The surface we are looking at lies along a helix near the start of the target chain, together with the loops beside it. It mixes nonpolar side chains with arginines and glutamines, and a 66-residue helical minibinder lies across it. The target is CinA, a competence/damage-inducible domain protein from Porphyromonas, and the chain shown may be just one domain of it.

Here is the target: MTTLHPLVVQIARLLLARQETIATAESCTGGRLASYLTAQAGASNWYASGAITYSEKQKVELLGVDPSLIARHGVVSREVALAMARGAQARFGANHALATTGFAGPLGGTPESPIGTVWIGIALGSQLYAHKLRIQKGREALISEVCREALQLFIHHYTTKK

And here is the starting binder: MTKEELLEYAEKNVKELNKRIKQAEKEGDEELAYKVESELIDFHLKMGKEFKKNGWDVEDFLDRVN

Predicted starting complex, target first:
Amino acid sequence: MTTLHPLVVQIARLLLARQETIATAESCTGGRLASYLTAQAGASNWYASGAITYSEKQKVELLGVDPSLIARHGVVSREVALAMARGAQARFGANHALATTGFAGPLGGTPESPIGTVWIGIALGSQLYAHKLRIQKGREALISEVCREALQLFIHHYTTKK
Amino acid sequence: MTKEELLEYAEKNVKELNKRIKQAEKEGDEELAYKVESELIDFHLKMGKEFKKNGWDVEDFLDRVN
């Protein structure tokens, strides 16, 4: 039950009808978003690849995130989330990408982005969307909710795209 | 086979697969639900390829089965 997610089935159906793929760029979710997206047999048909960029250095080196964006806006920001999504899209040759960066706690955060702040970046072809979440839950529950919200937001933008 | 004939087939097949998934879930048969979900996903791949091969707009398929 918990390994089979209706959102993933829906994403797989939509992507495969168009013969498209998705990639992931994860920080705070630690690879769990990729785990959801690969839970169904045949996942290599819709899931291209992903990176777990758990440091600023890895965001730059693996995904090509401009270090000046991190310096200017912080690692948990709209701008960095979008750069992570674009970086994964380009690096892995995927049509689309989802990115997550946030402060899952119990330590960390900034006055502008306190613990529980997560940015989701979405690249749909050439279109970019970013969403800020404020989740006041323990680390494990936060990660689960971020993954669910990222999948729901992807479906929302994907199905309203023309 | 015409485009409309294929769309009618696709609509029927997707409805049947969804019905089988819901029944398996109701019965608590997680293995069967997983297998039928995989069939449904694979069917979308096959239909996408078929529509592209024929020069038909895949959005007509997606609109029909959703």

Every structure and binding outcome here comes from a predictive model, and none is measured. A script picks the mutations, and each trial is compared with the best design so far, which I'll call the parent.

We begin with E30A+E37W, a pair predicted to diminish binding sharply. Both sit on the binder's second helix. Glu30 only grazes target Met1, and the alanine rests against target Thr2. Glu37 lies against target Val9, while the tryptophan also reaches the target's Ala12 and Trp46 and hydrogen bonds to its backbone at Ala41. Some contacts form elsewhere, but binder Tyr34 loses target Gln40 and its own bond to that backbone, and binder Ile41 loses target Val9. The big ring may be displacing its neighbours, though we can't separate the two mutations. The parent stays.

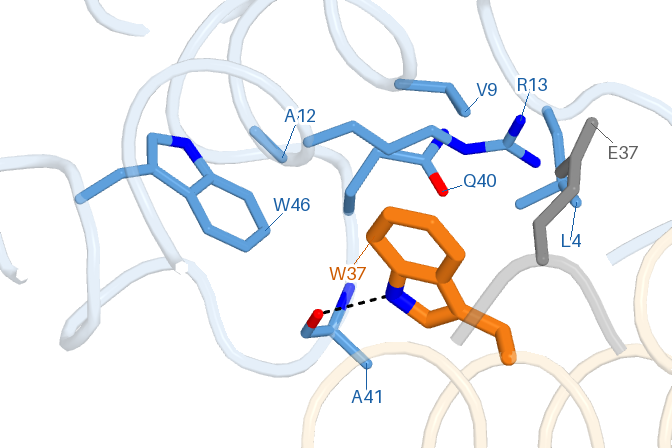
E37W, with the old side chain in gray, the new one in orange, and target residues including Val9, Ala12, Ala41 and Trp46 in blue. Only one of the repeated predictions is pictured each time, with dashes for its possible hydrogen bonds; only those that persist from model to model count as bonds in the text.

Next comes L62D, predicted to be very harmful. On the binder's third helix, Leu62 nestles against target Ala17 and Arg18. With aspartate there, the binder can't be placed on the target with any confidence. You might expect an acid to suit a nearby arginine, but the leucine's nonpolar contact seems to matter more, and it stays.

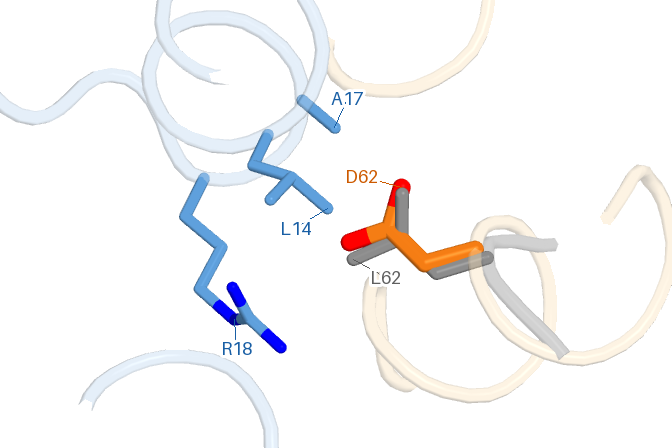
L62D, laid onto the parent's pose, beside target Leu14, Ala17 and Arg18.

The third trial, N18E+L45R, is predicted to boost binding. On the binder's first helix, Asn18 hardly reaches target Arg13, whereas glutamate forms a salt bridge with it. On the second helix, the new Arg45 leans on target Leu16 as the leucine did, something arginine's long carbon stem allows. The salt bridge is the tempting explanation, but neither mutation is tested alone. Both go into the new parent.

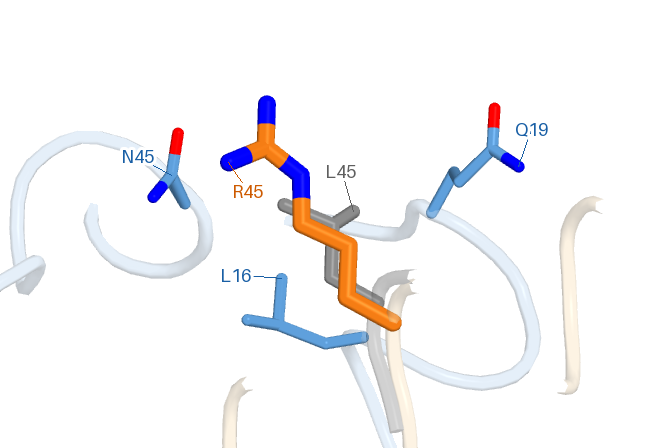
L45R, with target Leu16, Gln19 and Asn45.

With L62W, binding is predicted to diminish greatly. In this parent, binder Leu62 sits against target Leu14 and Ala17, and the tryptophan version finds no reliable binding arrangement. Taken with the aspartate, this suggests that the site needs nonpolar character in something like leucine's size and shape. We keep the leucine.

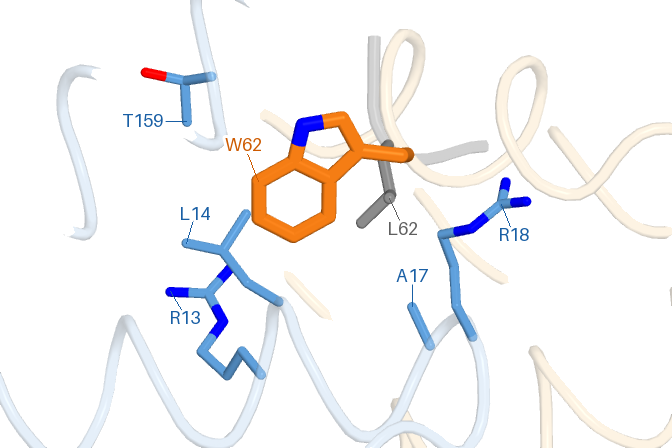
L62W, near target Arg13, Leu14, Ala17 and Arg18.

L40I is predicted to be harmless, with no real gain. Leucine and isoleucine at this spot on the second helix both lie against target Arg13. They are equal in size and both uncharged, so the different branching apparently matters little. The parent is unchanged.

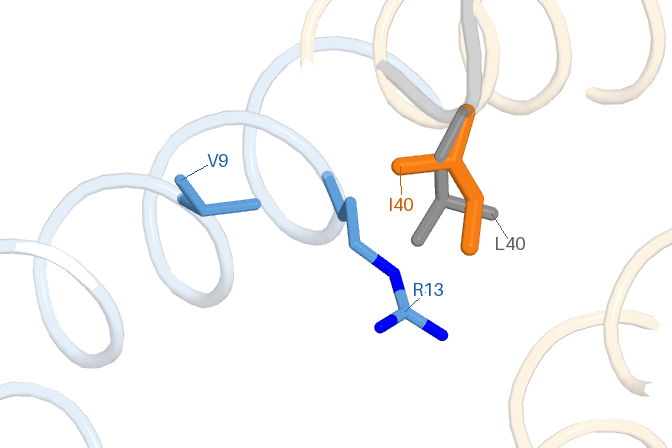
L40I, beside target Val9 and Arg13.

Now N66M, which is predicted to be helpful. At the tip of the binder chain, Asn66 has no lasting contact with the target. Methionine settles against target Gln10, Arg13 and Leu14, and binder His44 gains a hydrogen bond to the backbone of that arginine. A flexible, nonpolar side chain plausibly extends the interface by covering the leucine and the carbon stems of its polar neighbours. Met66 is carried forward.

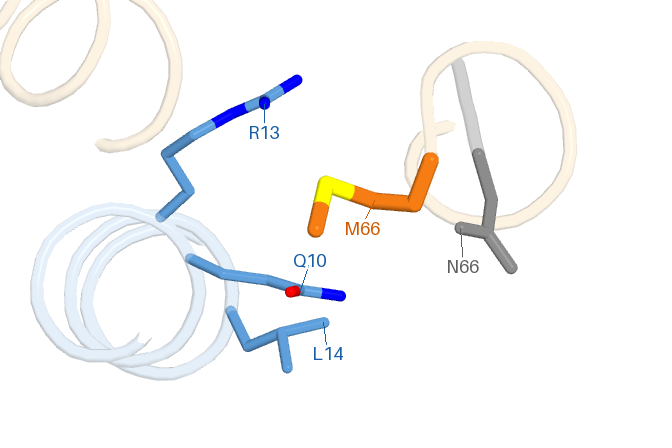
N66M, with target Gln10, Arg13 and Leu14.

For K52F, the prediction is essentially no change. Binder Lys52, toward the end of the second helix, just brushes target Gln19, and phenylalanine makes no consistent contact. There seems little to lose here, and the mutation is set aside.

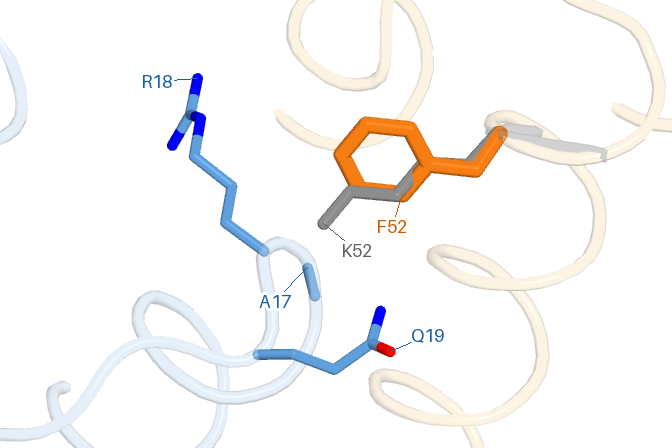
K52F, near target Ala17, Arg18 and Gln19.

One helical turn back, K49Y is predicted to be harmless. Lysine and tyrosine both rest on target Gln19, which suggests that this edge of the interface accepts quite different chemistry. With nothing gained, the parent keeps Lys49.

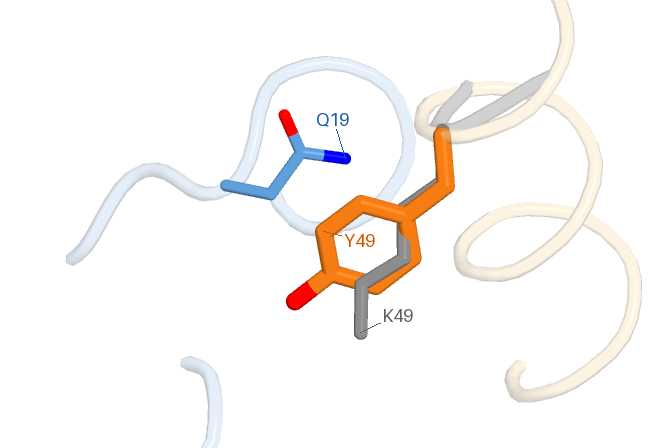
K49Y, beside target Gln19.

Then we have I41E, predicted to diminish binding. Binder Ile41, in the middle of the second helix, fits among target Val9, Ala12, Leu16, Gln40 and Trp46. Glutamate gains a hydrogen bond to that glutamine but lets go of the valine and tryptophan. Binder Tyr34 also loses its hold on target Gln40 and its bond to the backbone of target Ala41. A hydrogen bond probably can't repay the cost of putting a charge in such a nonpolar patch. The isoleucine remains.

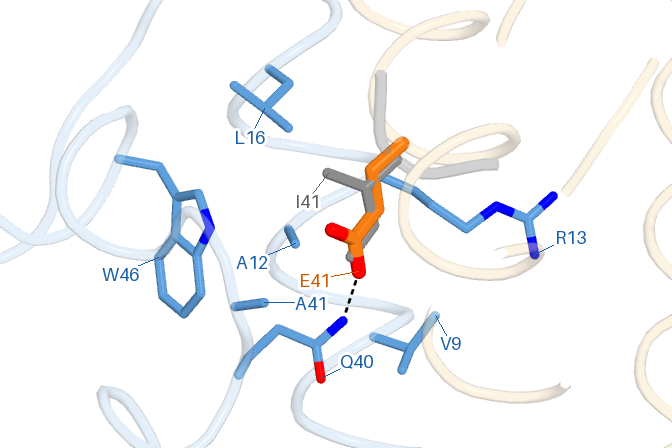
I41E, among target Val9, Ala12, Leu16, Gln40 and Trp46.

H44M is predicted to leave binding about where it is. Binder His44, on the second helix, lies against target Arg13 and hydrogen bonds to both its side chain and its backbone. Methionine keeps the contact without the bonds. Meanwhile, the backbone of binder Arg45 gains a hydrogen bond to target Gln19, and binder Met66 slips off target Gln10. So the histidine's bonds look replaceable, although the parent retains it.

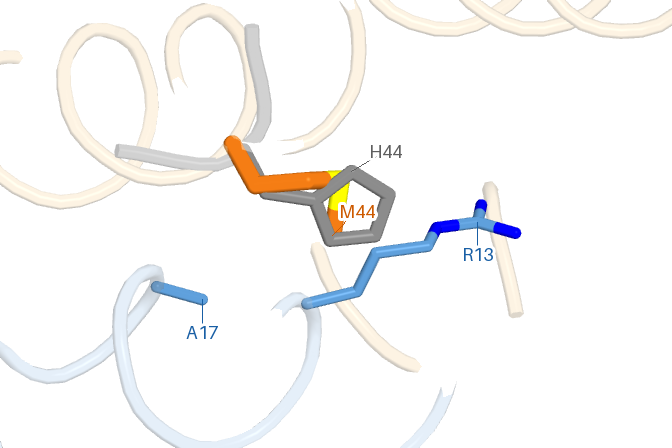
H44M, with target Arg13 and Ala17.

The pair I41M+E59Y is predicted to be harmless. Methionine touches the same target residues as binder Ile41. On the third helix, Glu59 gives up a salt bridge with target Arg18, and the tyrosine lies against that arginine and target Tyr158. Binder Tyr34 and Glu37 lose some contact. Methionine looks like a reasonable nonpolar substitute, but the two mutations could be offsetting each other. Neither is kept.

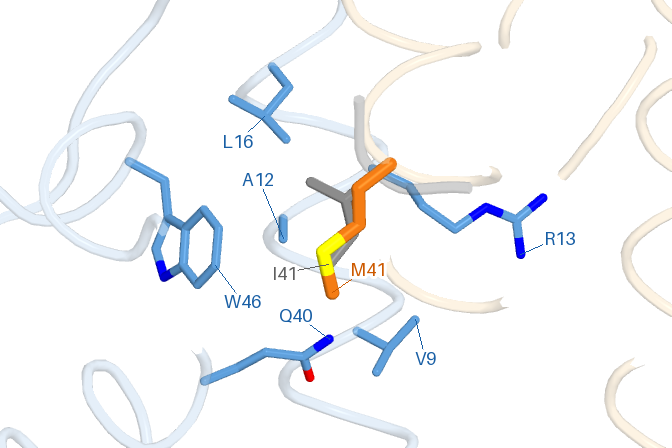
I41M, among target Val9, Ala12, Leu16, Gln40 and Trp46.

What about I41A? It is predicted to be harmful. Where isoleucine fills the patch, alanine only skims target Ala12, Arg13 and Leu16, and the backbone of binder Tyr34 loses its hydrogen bond to target Gln40. Across all three substitutions, the likely lesson is that this position needs nonpolar bulk. The parent stands.

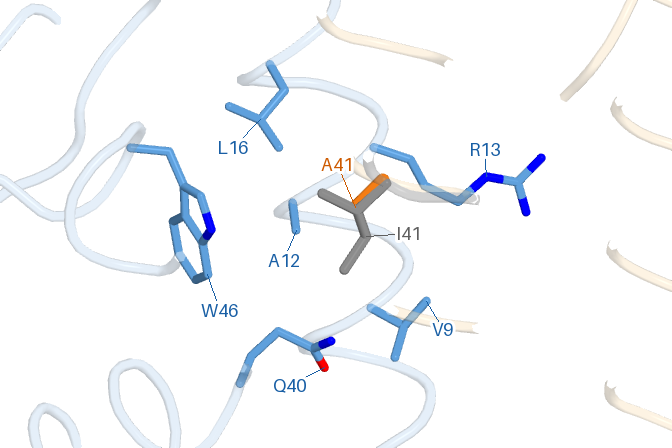
I41A, with target Val9, Ala12, Arg13, Leu16 and Trp46.

H44Y is predicted to diminish binding. Tyrosine touches target Arg13 and Ala17 but lacks the histidine's hydrogen bonds. Binder Leu62 shifts from target Leu14 to target Arg18, and binder Lys49 leaves target Gln19. Since methionine drops the same bonds without penalty, the more likely trouble is a larger, rigid ring disturbing the fit nearby. His44 stays in the parent.

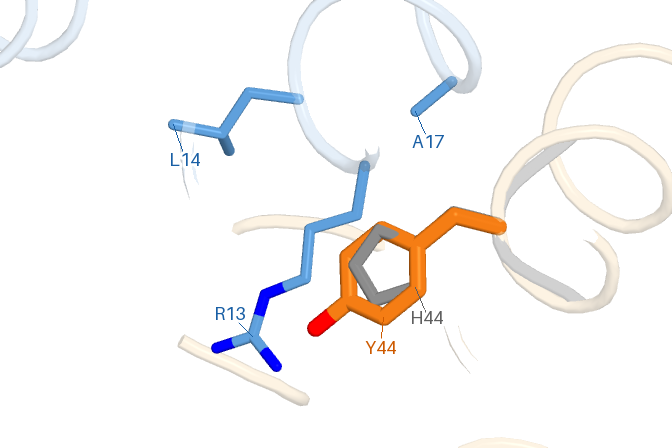
H44Y, beside target Arg13, Leu14 and Ala17.

Over on the first helix, V14F is predicted to be very harmful. Valine and phenylalanine alike make only glancing contact with target Arg13. Elsewhere, binder Arg45 picks up target Asn45, binder Tyr34 stops resting on target Ala41, and binder Ile41 loses target Ala12. These changes don't readily explain so large a drop, though the ring might disturb how the binder's own helices fit together. The mutation is dropped.

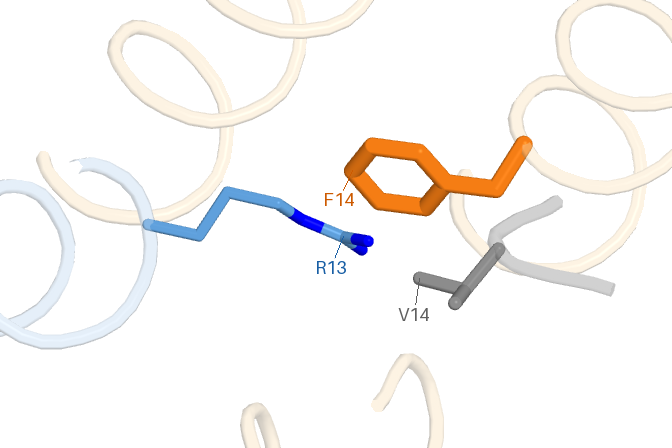
V14F, with target Arg13.

Y34F comes out as harmless in the prediction. Phenylalanine, on the second helix, still lies against target Gln40 and Ala41, but the tyrosine's hydrogen bonds to them disappear. Binder Glu37 gains a bond to target Gln40. Perhaps the ring does most of the work, or perhaps that new bond compensates. The parent keeps its tyrosine.

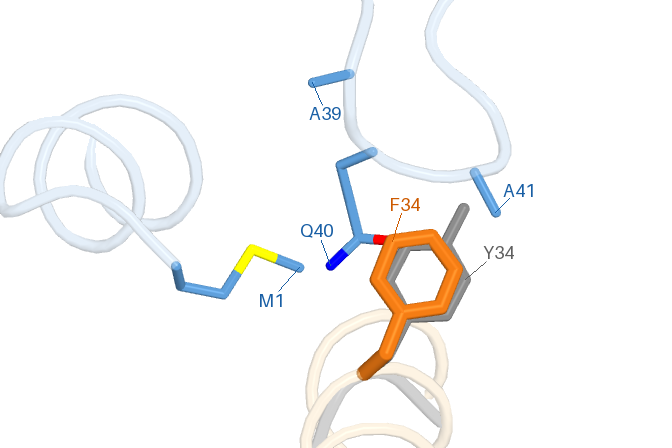
Y34F, near target Met1, Ala39, Gln40 and Ala41.

L40K is predicted to diminish binding steeply. Lysine touches target Arg13 as the leucine does, but brings a positive charge close to the arginine's own. Binder Glu37 also loses a hydrogen bond to target His5. Given that isoleucine is tolerated here, repulsion is the natural inference. We stay with the parent.

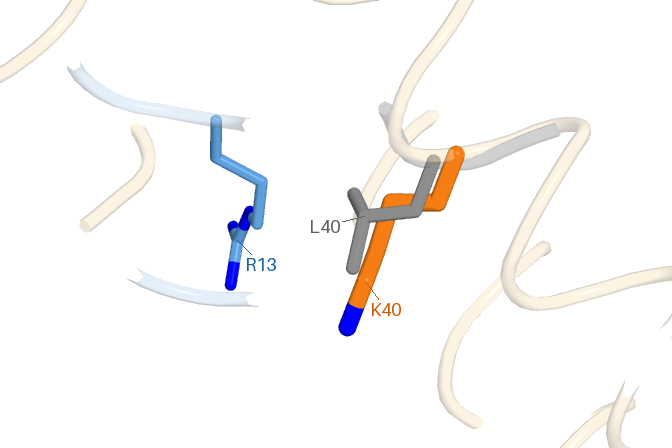
L40K, beside target Arg13.

Together, E37L+K49E are predicted to make little difference. Binder Glu37 touches target Val9 and hydrogen bonds to target His5; leucine keeps the valine, loses the bond and reaches target Met1. At binder position 49, a resting contact with target Gln19 becomes a hydrogen bond. Binder Tyr34 shifts toward the target's Met1 and His5 at the expense of its Gln40 and Ala41, and binder Glu30 bonds to the backbone of target Met1. The gains and losses may simply balance, and neither mutation is retained.

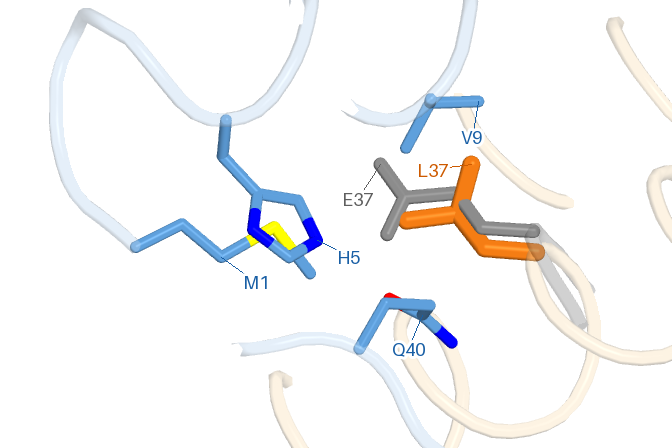
E37L, with target Met1, His5, Val9 and Gln40.

Now take E59K, which is predicted to boost binding. Binder Glu59 has a salt bridge with target Arg18, and lysine abandons it to lie against target Lys162, at the end of the chain shown. Charge alone would argue against this exchange, and the contacts don't explain the gain. Lys59 is carried forward.

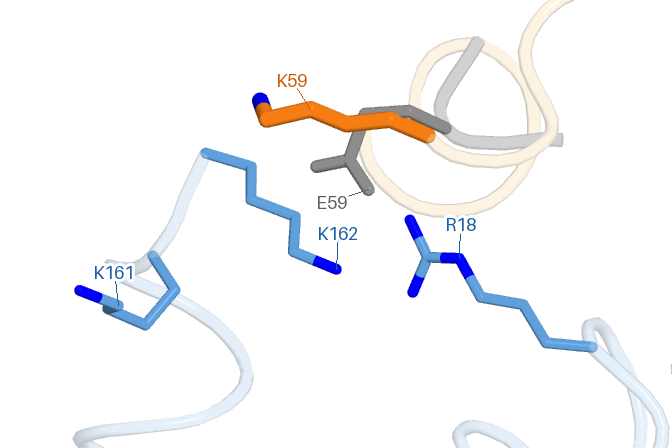
E59K, near target Arg18, Lys161 and Lys162.

That gives us the best design of the run, N18E+L45R+E59K+N66M. It is predicted to bind far better than the starting binder, and its interface is modelled with confidence.

Here is its sequence: MTKEELLEYAEKNVKELEKRIKQAEKEGDEELAYKVESELIDFHRKMGKEFKKNGWDVKDFLDRVM

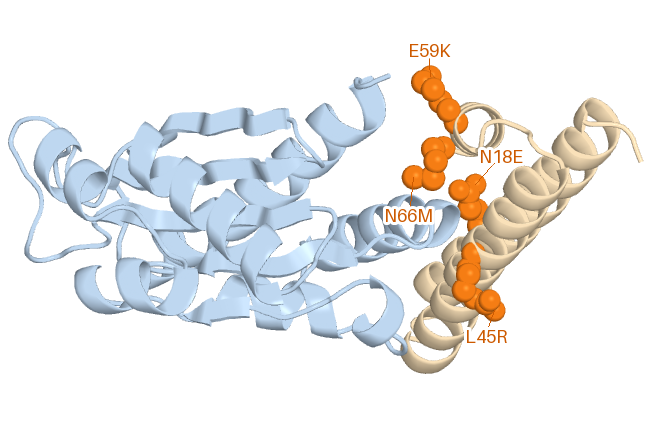
The whole final complex, with the target in pale blue, the binder in pale orange, and the side chains that differ from the start as orange spheres.

So what does this target want? The predictions favor well-fitted nonpolar side chains at two binder positions. Position 41 covers the patch around target Val9, Ala12, Leu16 and Trp46, and suits isoleucine or possibly methionine, while alanine and glutamate fare worse. Position 62 meets target Leu14 and Ala17, and suits leucine far better than aspartate or tryptophan.

Around target Arg13, the predictions favor a binder with leucine or isoleucine at 40, histidine or methionine at 44, and methionine at 66. They also favor glutamate at 18 together with arginine at 45. Toward the edges, binder position 59 does better with lysine than glutamate, 34 takes tyrosine or phenylalanine, and 49 and 52 tolerate the changes tried.

As for what to avoid, the predictions argue against a positive charge at binder position 40, beside target Arg13, and against bulky aromatic replacements at binder positions 14, 44 and 62, and perhaps 37 as well.